Mutating a nanobody against a mycobacterial ester cyclase

The target was an ester cyclase from Mycobacteriaceae: MASTRAELEDLYRRYLNACNDHDIDRMSTFYSGAIRVNDSPMPPGAVAEQFAPIFAAFPDWRWEVRGLAIDGDLISLRFEVGGTHLGTFAGVPGTNRRVSIPEFTIYRVEDQLFADVWDLSDMTSLLAQISH

The starting nanobody, numbered sequentially along its chain: QVQLVESVGGLVQPGDSLRLSCAASGPSRYIGLRAWFRQVPGKEREFVSHIFFRNFTIYADSVEGRFTISRDSAKRTVYLQMNTLAPEDTAAYYCAAEIVDPDKYDPDSGEISWGQGTLVTVSS

This is the structural model for those sequences.
Amino acid sequence: MASTRAELEDLYRRYLNACNDHDIDRMSTFYSGAIRVNDSPMPPGAVAEQFAPIFAAFPDWRWEVRGLAIDGDLISLRFEVGGTHLGTFAGVPGTNRRVSIPEFTIYRVEDQLFADVWDLSDMTSLLAQISH
Amino acid sequence: QVQLVESVGGLVQPGDSLRLSCAASGPSRYIGLRAWFRQVPGKEREFVSHIFFRNFTIYADSVEGRFTISRDSAKRTVYLQMNTLAPEDTAAYYCAAEIVDPDKYDPDSGEISWGQGTLVTVSS
Repeated sequence: MASTRAELEDLYRRYLNACNDHDIDRMSTFYSGAIRVNDSPMPPGAVAEQFAPIFAAFPDWRWEVRGLAIDGDLISLRFEVGGTHLGTFAGVPGTNRRVSIPEFTIYRVEDQLFADVWDLSDMTSLLAQISH
Repeated sequence: QVQLVESVGGLVQPGDSLRLSCAASGPSRYIGLRAWFRQVPGKEREFVSHIFFRNFTIYADSVEGRFTISRDSAKRTVYLQMNTLAPEDTAAYYCAAEIVDPDKYDPDSGEISWGQGTLVTVSS
């Protein structure tokens, strides 16, 4: 059953709220049991749990939407994401530095669940910003 | 406690390949960064590779292009594919995992758990 544009906008808004609340359990409810992340199958719980190190190290980590496009069953996002480096991340103790990086994500929606996620975030820049 | 169990290493010839695995077991906990380190006897343990968020990977300069880290999240296992092995790659290889609690801000979050190490020997 194909979703309307309004339904996809509502779905994404609810998902983004879960992300910005750092609610890993609620985020996981948006993923299909057959979800693929960057073309690799992954259990929905594992998809959500990947964010745990980021939320632990950056308690104010936030996705800020800079562009959104919907075409058919695809939701495309351009983000600015960032936070304050307060906890250990990738072996680097908190630096109190503010970080910001771009992130691009495309979701394919099936039955009101995310069935594919294609994501690219500038983790190299993130690590450089905390490694001075 | 989360426990890390490495595969058996081996004795190989220069130019050979070898694949190491590291399975995590124990109580359900959030595991962030997964990594490989190595140690030549008499030297400090050195970084080899790590993998974390959405399979983002980083490699030490000495292994980039030859080694590949990957993971199977359903099996809680990471792998190190080592290609074009050379005598300077001879070392004890250790896997490591960062254990985190995302529900609580803590500057000391990111506790590291280590495997026991496995020896890889490349003939000279």

Nothing was measured in a lab: every structure and outcome here was a computed prediction.

The first design put arginine in place of the binder's Gly32, in CDR1, and was predicted to bind far less tightly than the starting nanobody, our first incumbent. The glycine had only grazed the target's Pro53, and the mutant could not be placed reliably on the target. A long, charged side chain probably had no room there.

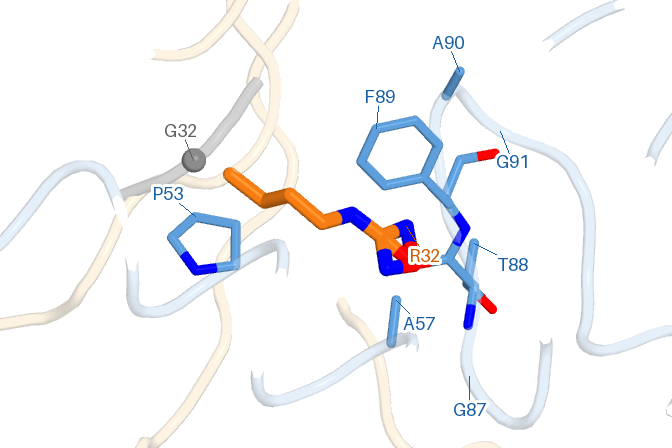
Arginine in place of Gly32 near the target's Pro53 and Gly87 to Gly91, with the old side chain gray, the new one orange and target residues blue. These views use one predicted model apiece and draw its polar contacts as dashes; the description keeps to bonds found in a majority of the models.

Aspartate in place of Tyr30, also in CDR1, was expected to lose affinity. The tyrosine had rested against the target's Ile24, Glu49 and Ala52, while the variant had no dependable binding geometry. Aspartate removed a broad ring and may have brought a negative charge too near Glu49.

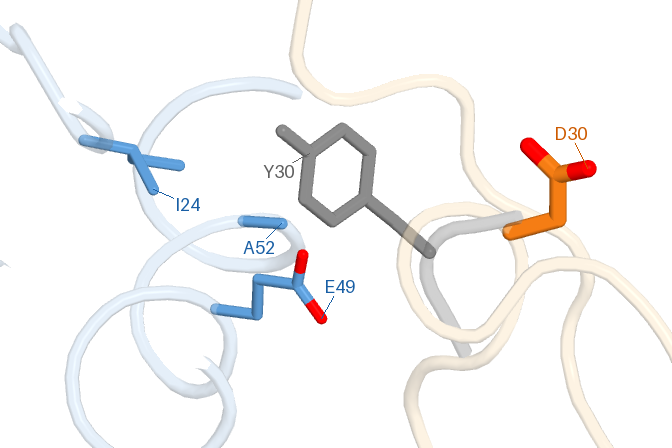
Aspartate in place of Tyr30, with the target's Ile24, Glu49 and Ala52.

The next design combined tyrosine in place of Arg54 and glutamate in place of Asn55 in CDR2 with tyrosine in place of Pro102 and valine in place of Tyr105 in CDR3. It came out behind the incumbent in predicted binding. Arg54 had formed a salt bridge with the target's Asp119 and a backbone hydrogen bond with Gln50, which Asn55 brushed. Pro102 had leaned on the target's Ala52, and Tyr105 on Pro59 and Leu86. The new complex was too uncertain to read. Losing the salt bridge was a plausible cause, though no mutation could be singled out.

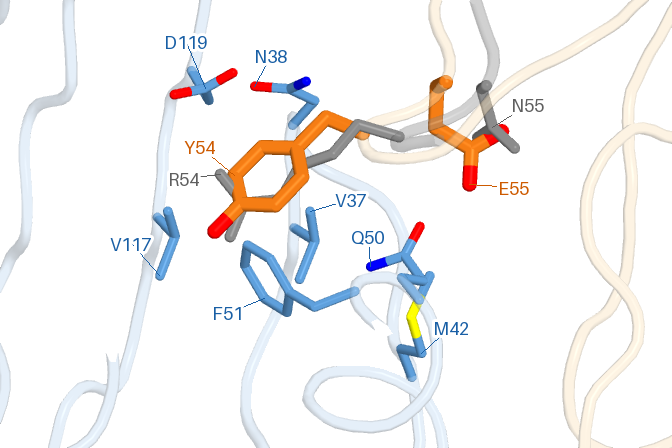
Tyrosine in place of Arg54 and glutamate in place of Asn55, near the target's Gln50 and Asp119.

With leucine in place of Phe56, proline in place of Thr57, threonine in place of Val100 and phenylalanine in place of Glu111, the modelled complex formed less readily than the incumbent's. Leucine lost Phe56's contact with the target's Met123, and threonine only skimmed Ala52 and Pro53, where valine had packed. Binder positions 57 and 111 made no lasting contact before or after. Thinner hydrophobic packing may have outweighed the new contacts that Arg54 and Asn55 made with the target.

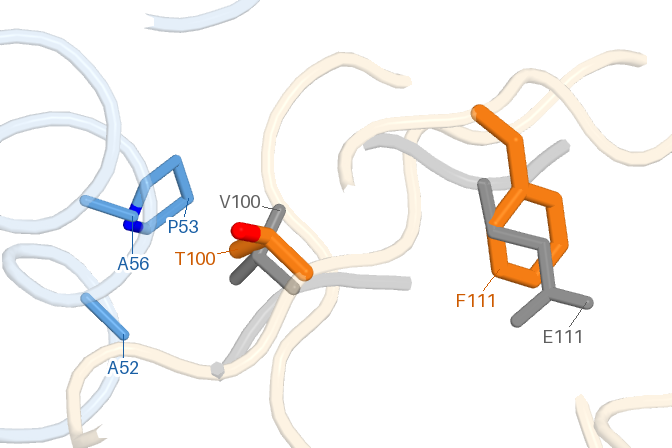
Threonine in place of Val100 and phenylalanine in place of Glu111, with the target's Ala52, Pro53 and Ala56.

Another design had tyrosine in place of Leu33, valine in place of both Phe52 and Arg54, and asparagine in place of Phe56. Its predicted binding ranked far below the incumbent's. Leu33 had touched the target's Ala90, while the two phenylalanines had covered Phe89, Met123 and Leu127 between them. No reliable arrangement emerged, perhaps because both rings and the salt bridge went at once.

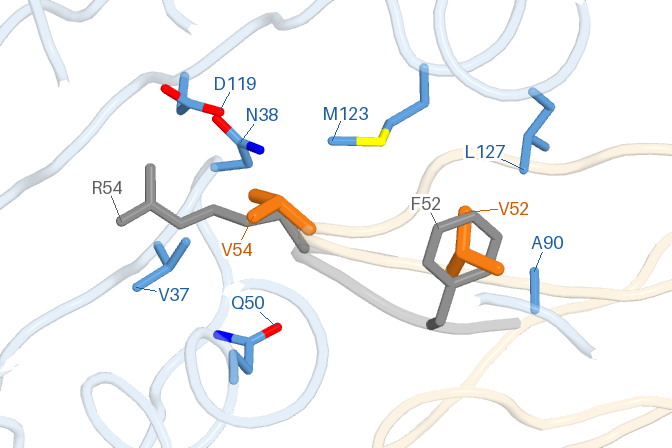
Valine in place of Arg54 and of Phe52, near the target's Asp119, Met123 and Leu127.

The computed affinity with tyrosine in place of Phe56 roughly equalled the incumbent's. The tyrosine did not hold phenylalanine's contact with the target's Met123, which suggested that this contact alone was dispensable.

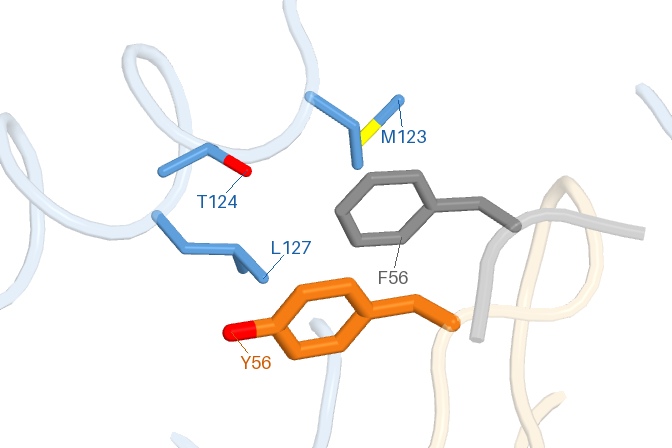
Tyrosine in place of Phe56, with the target's Met123, Thr124 and Leu127.

Glutamine in place of Ile58, in CDR2, was predicted to tighten binding, and this design became the incumbent. Both side chains only brushed the target's Leu127. The gains lay nearby: the binder's Phe53 and Arg54 made new hydrogen bonds to the target's Gln50, and Arg54 packed against Val37. The loop may have settled better with a polar residue at its edge, but the contacts did not show why.

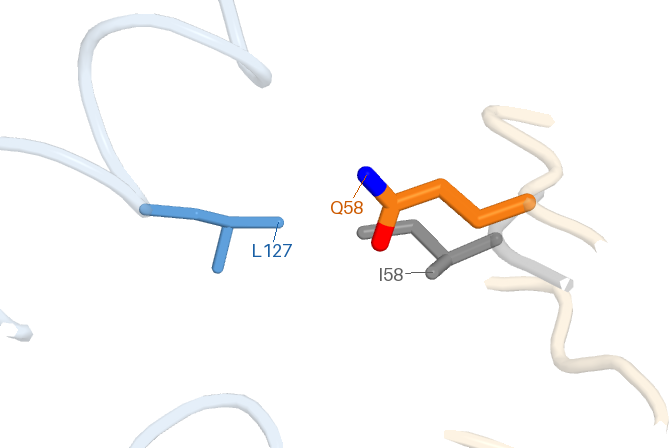
Glutamine in place of Ile58, with the target's Leu127.

Phenylalanine in place of Tyr105 was expected to keep the new incumbent's affinity. Tyrosine had lain against the target's Pro59, while phenylalanine found no regular partner. Neither the hydroxyl nor that contact seemed to matter much.

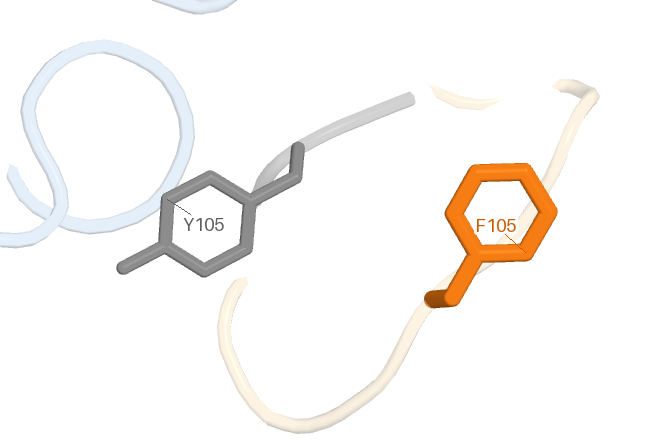
Phenylalanine in place of Tyr105, with the old binder overlaid on the new pose and no target residue near enough to draw.

Arginine in place of Lys104, in CDR3, came out level with the incumbent in the prediction. Lysine had scarcely reached the target's Ala56, and arginine kept the positive charge without engaging anything.

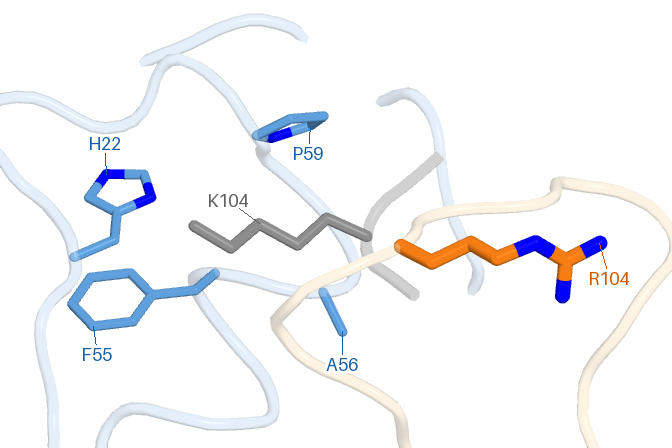
Arginine in place of Lys104, near the target's His22, Phe55, Ala56 and Pro59.

With aspartate in place of Lys104, the modelled complex formed about as readily as the incumbent's. Aspartate made no stable contact either. Since even reversing the charge changed little, this side chain probably faced mostly solvent.

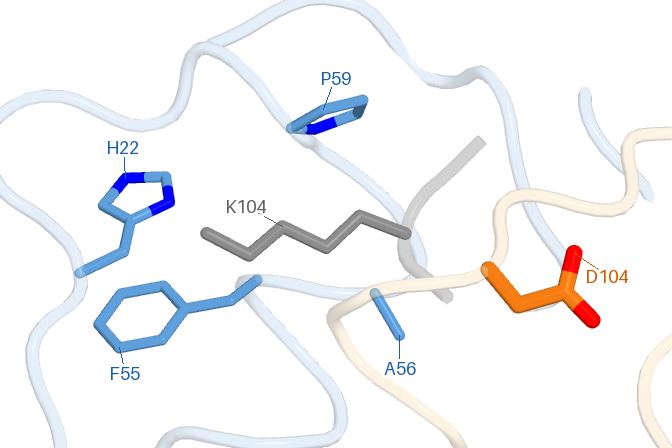
Aspartate in place of Lys104, near the target's His22, Phe55, Ala56 and Pro59.

Histidine in place of Arg54, asparagine in place of Phe56, tryptophan in place of Lys104 and glutamine in place of Pro107 together ranked far below the incumbent in predicted binding. Arg54 had tied together the target's Val37, Gln50, Phe51 and Asp119, and Phe56 had rested on Met123 and Leu127. Lys104 and Pro107 had touched only lightly. The variant's position on the target was unresolved. Histidine, shorter and mostly neutral, was an unlikely substitute in the salt bridge, but the other mutations could have contributed.

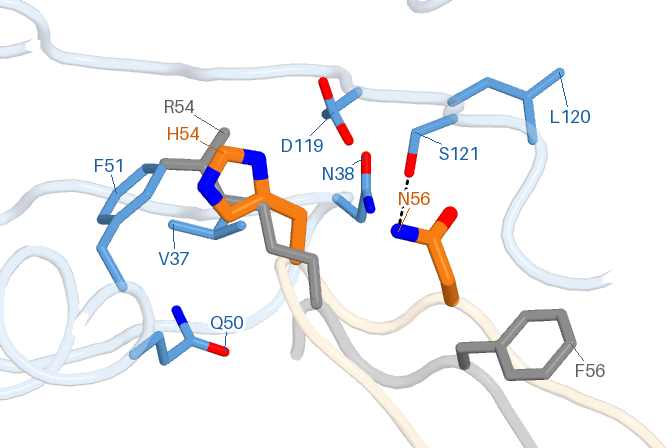
Histidine in place of Arg54 and asparagine in place of Phe56, near the target's Val37, Gln50 and Asp119.

The computed affinity with threonine in place of Gly32 trailed the incumbent's by a wide margin. Threonine packed against the target's Pro53, which glycine had only grazed, but the binder's Val100 lost that same proline, and Phe53 and Arg54 lost their hydrogen bonds to the target's Gln50. Taken with the arginine result, this suggested that added bulk here disturbed the neighboring loops, or that the backbone needed glycine's flexibility.

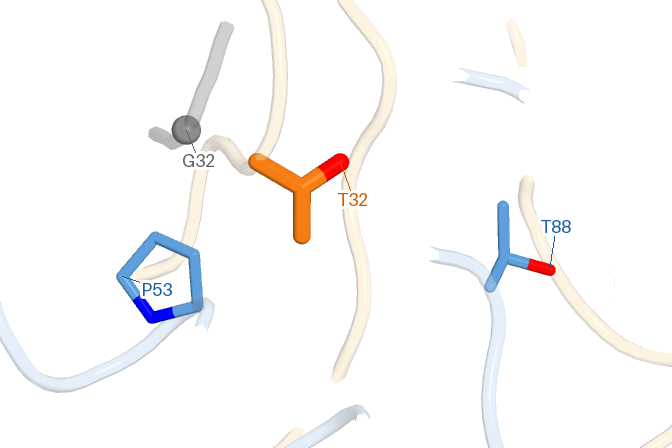
Threonine in place of Gly32, with the target's Pro53 and Thr88.

Aspartate in place of Glu98, in CDR3, was predicted to loosen binding. Glutamate had hydrogen bonded to the backbone of the target's Gly91. Aspartate, with the same charge but one carbon shorter, only skimmed that loop, so reach appeared to matter. The CDR2 hydrogen bonds to the target's Gln50 also disappeared, although the binder's Ser28 gained one to Glu49.

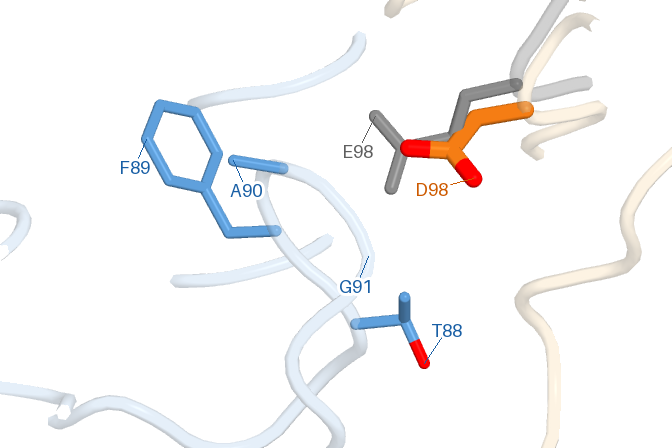
Aspartate in place of Glu98, with the target's Thr88, Phe89, Ala90 and Gly91.

Isoleucine in place of Gly110, in CDR3, was expected to bring a large gain in affinity, and this design became the incumbent. Glycine had just reached the target's Thr88. Isoleucine packed against Ala56 and Ala57 on a helix and Gly87 and Thr88 on a loop, apparently filling a hollow between them with hydrophobic bulk. The binder's Glu98 also gained packing against the target's Phe89, and Val100 against Ala56, while a few contacts elsewhere lapsed.

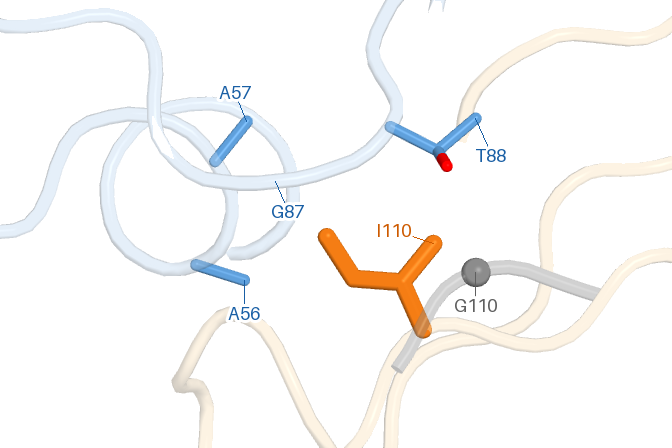
Isoleucine in place of Gly110, with the target's Ala56, Ala57, Gly87 and Thr88.

Next came alanine in place of Leu33, asparagine in place of Lys104, proline in place of Tyr105 and threonine in place of Asp106. This design finished ahead in predicted binding and became the incumbent. Tyr105 had by then been hydrogen bonding to the backbone of the target's His22 and lying against Ile24, Phe55 and Ala56. Proline instead sat on Ala52, Phe55 and Ala56, and may have stiffened CDR3. Ala33 largely let go of the target's Ala90, which the binder's His50 picked up, while positions 104 and 106 remained peripheral. The credit could not be divided among the mutations.

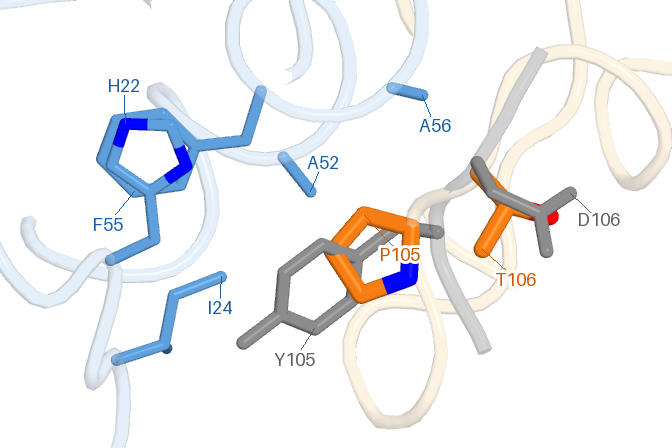
Proline in place of Tyr105 and threonine in place of Asp106, near the target's Ala52, Phe55 and Ala56.

With glutamate in place of Arg54, the modelled complex formed less readily than the incumbent's. Glutamate found a hydrogen bond to the target's Asn38 but gave up the Asp119 salt bridge, the Gln50 hydrogen bond and the packing on Val37. The binder's Phe53 also slipped off Gln50 and Phe51. As a lone mutation, this was the clearest sign that the acidic Asp119 favored a long, positive partner.

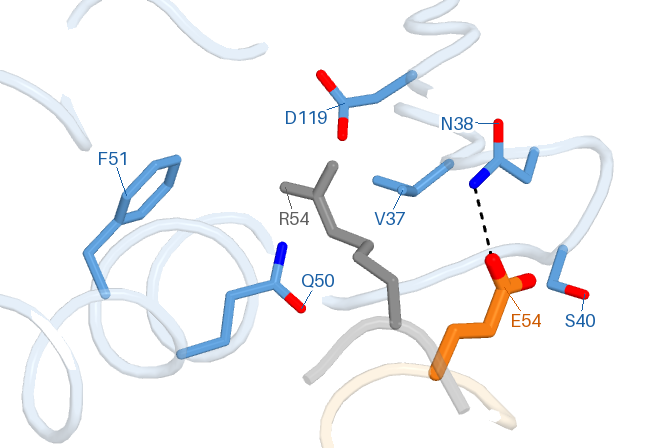
Glutamate in place of Arg54, with the target's Val37, Asn38, Gln50 and Asp119.

Histidine in place of Tyr30 ranked alongside the incumbent in predicted binding and was not carried forward. Tyrosine had packed against the target's Glu49, Gln50 and Pro53. Histidine kept Glu49 and Pro53 and added a hydrogen bond to the Glu49 backbone. Given the earlier aspartate result, a ring without negative charge seemed sufficient here.

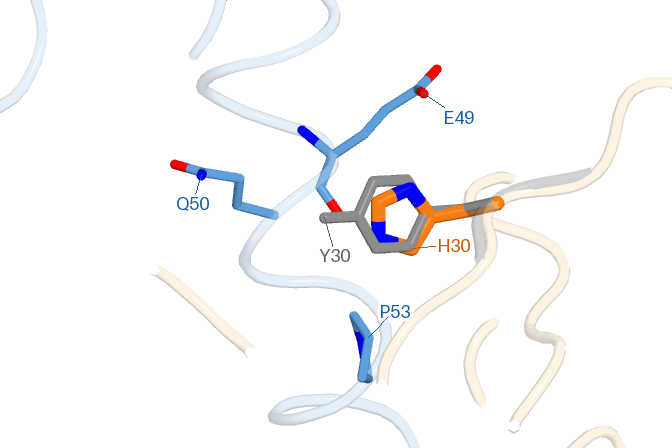
Histidine in place of Tyr30, with the target's Glu49, Gln50 and Pro53.

The best design overall carried Ala33, Gln58, Asn104, Pro105, Thr106 and Ile110. It was predicted to bind far better than the starting nanobody, with a confidently modelled interface.

Its sequence was: QVQLVESVGGLVQPGDSLRLSCAASGPSRYIGARAWFRQVPGKEREFVSHIFFRNFTQYADSVEGRFTISRDSAKRTVYLQMNTLAPEDTAAYYCAAEIVDPDNPTPDSIEISWGQGTLVTVSS

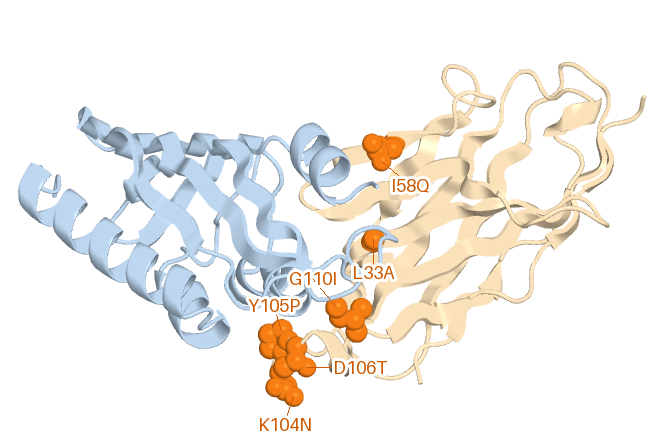
The final complex, with the target pale blue, the binder pale orange and the side chains that differ from the start as orange spheres.

The predictions favored a binder that covered the target's helix from Glu49 to Ala57 and its loop from Leu86 to Gly91 with compact hydrophobic side chains. Isoleucine at binder position 110, bridging the two, gave the largest predicted gain, and Val100, Pro105 and Pro107 lay along the same surface. In CDR2, Phe52 covered the target's Phe89, Met123 and Leu127, and Phe53 covered Phe51, Ile54 and Met123, though neither was mutated alone.

Among polar residues, the predictions favored arginine at binder position 54 for the target's Asp119 and Gln50, glutamate at 98 to reach the backbone of Ala90 and Gly91, and glutamine over isoleucine at 58. Position 30 accepted tyrosine or histidine, 56 accepted either aromatic residue tried, and 104 tolerated either charge. They argued against adding bulk at Gly32, shortening Glu98, or putting an acid at binder position 30 or 54, where the target already presented one.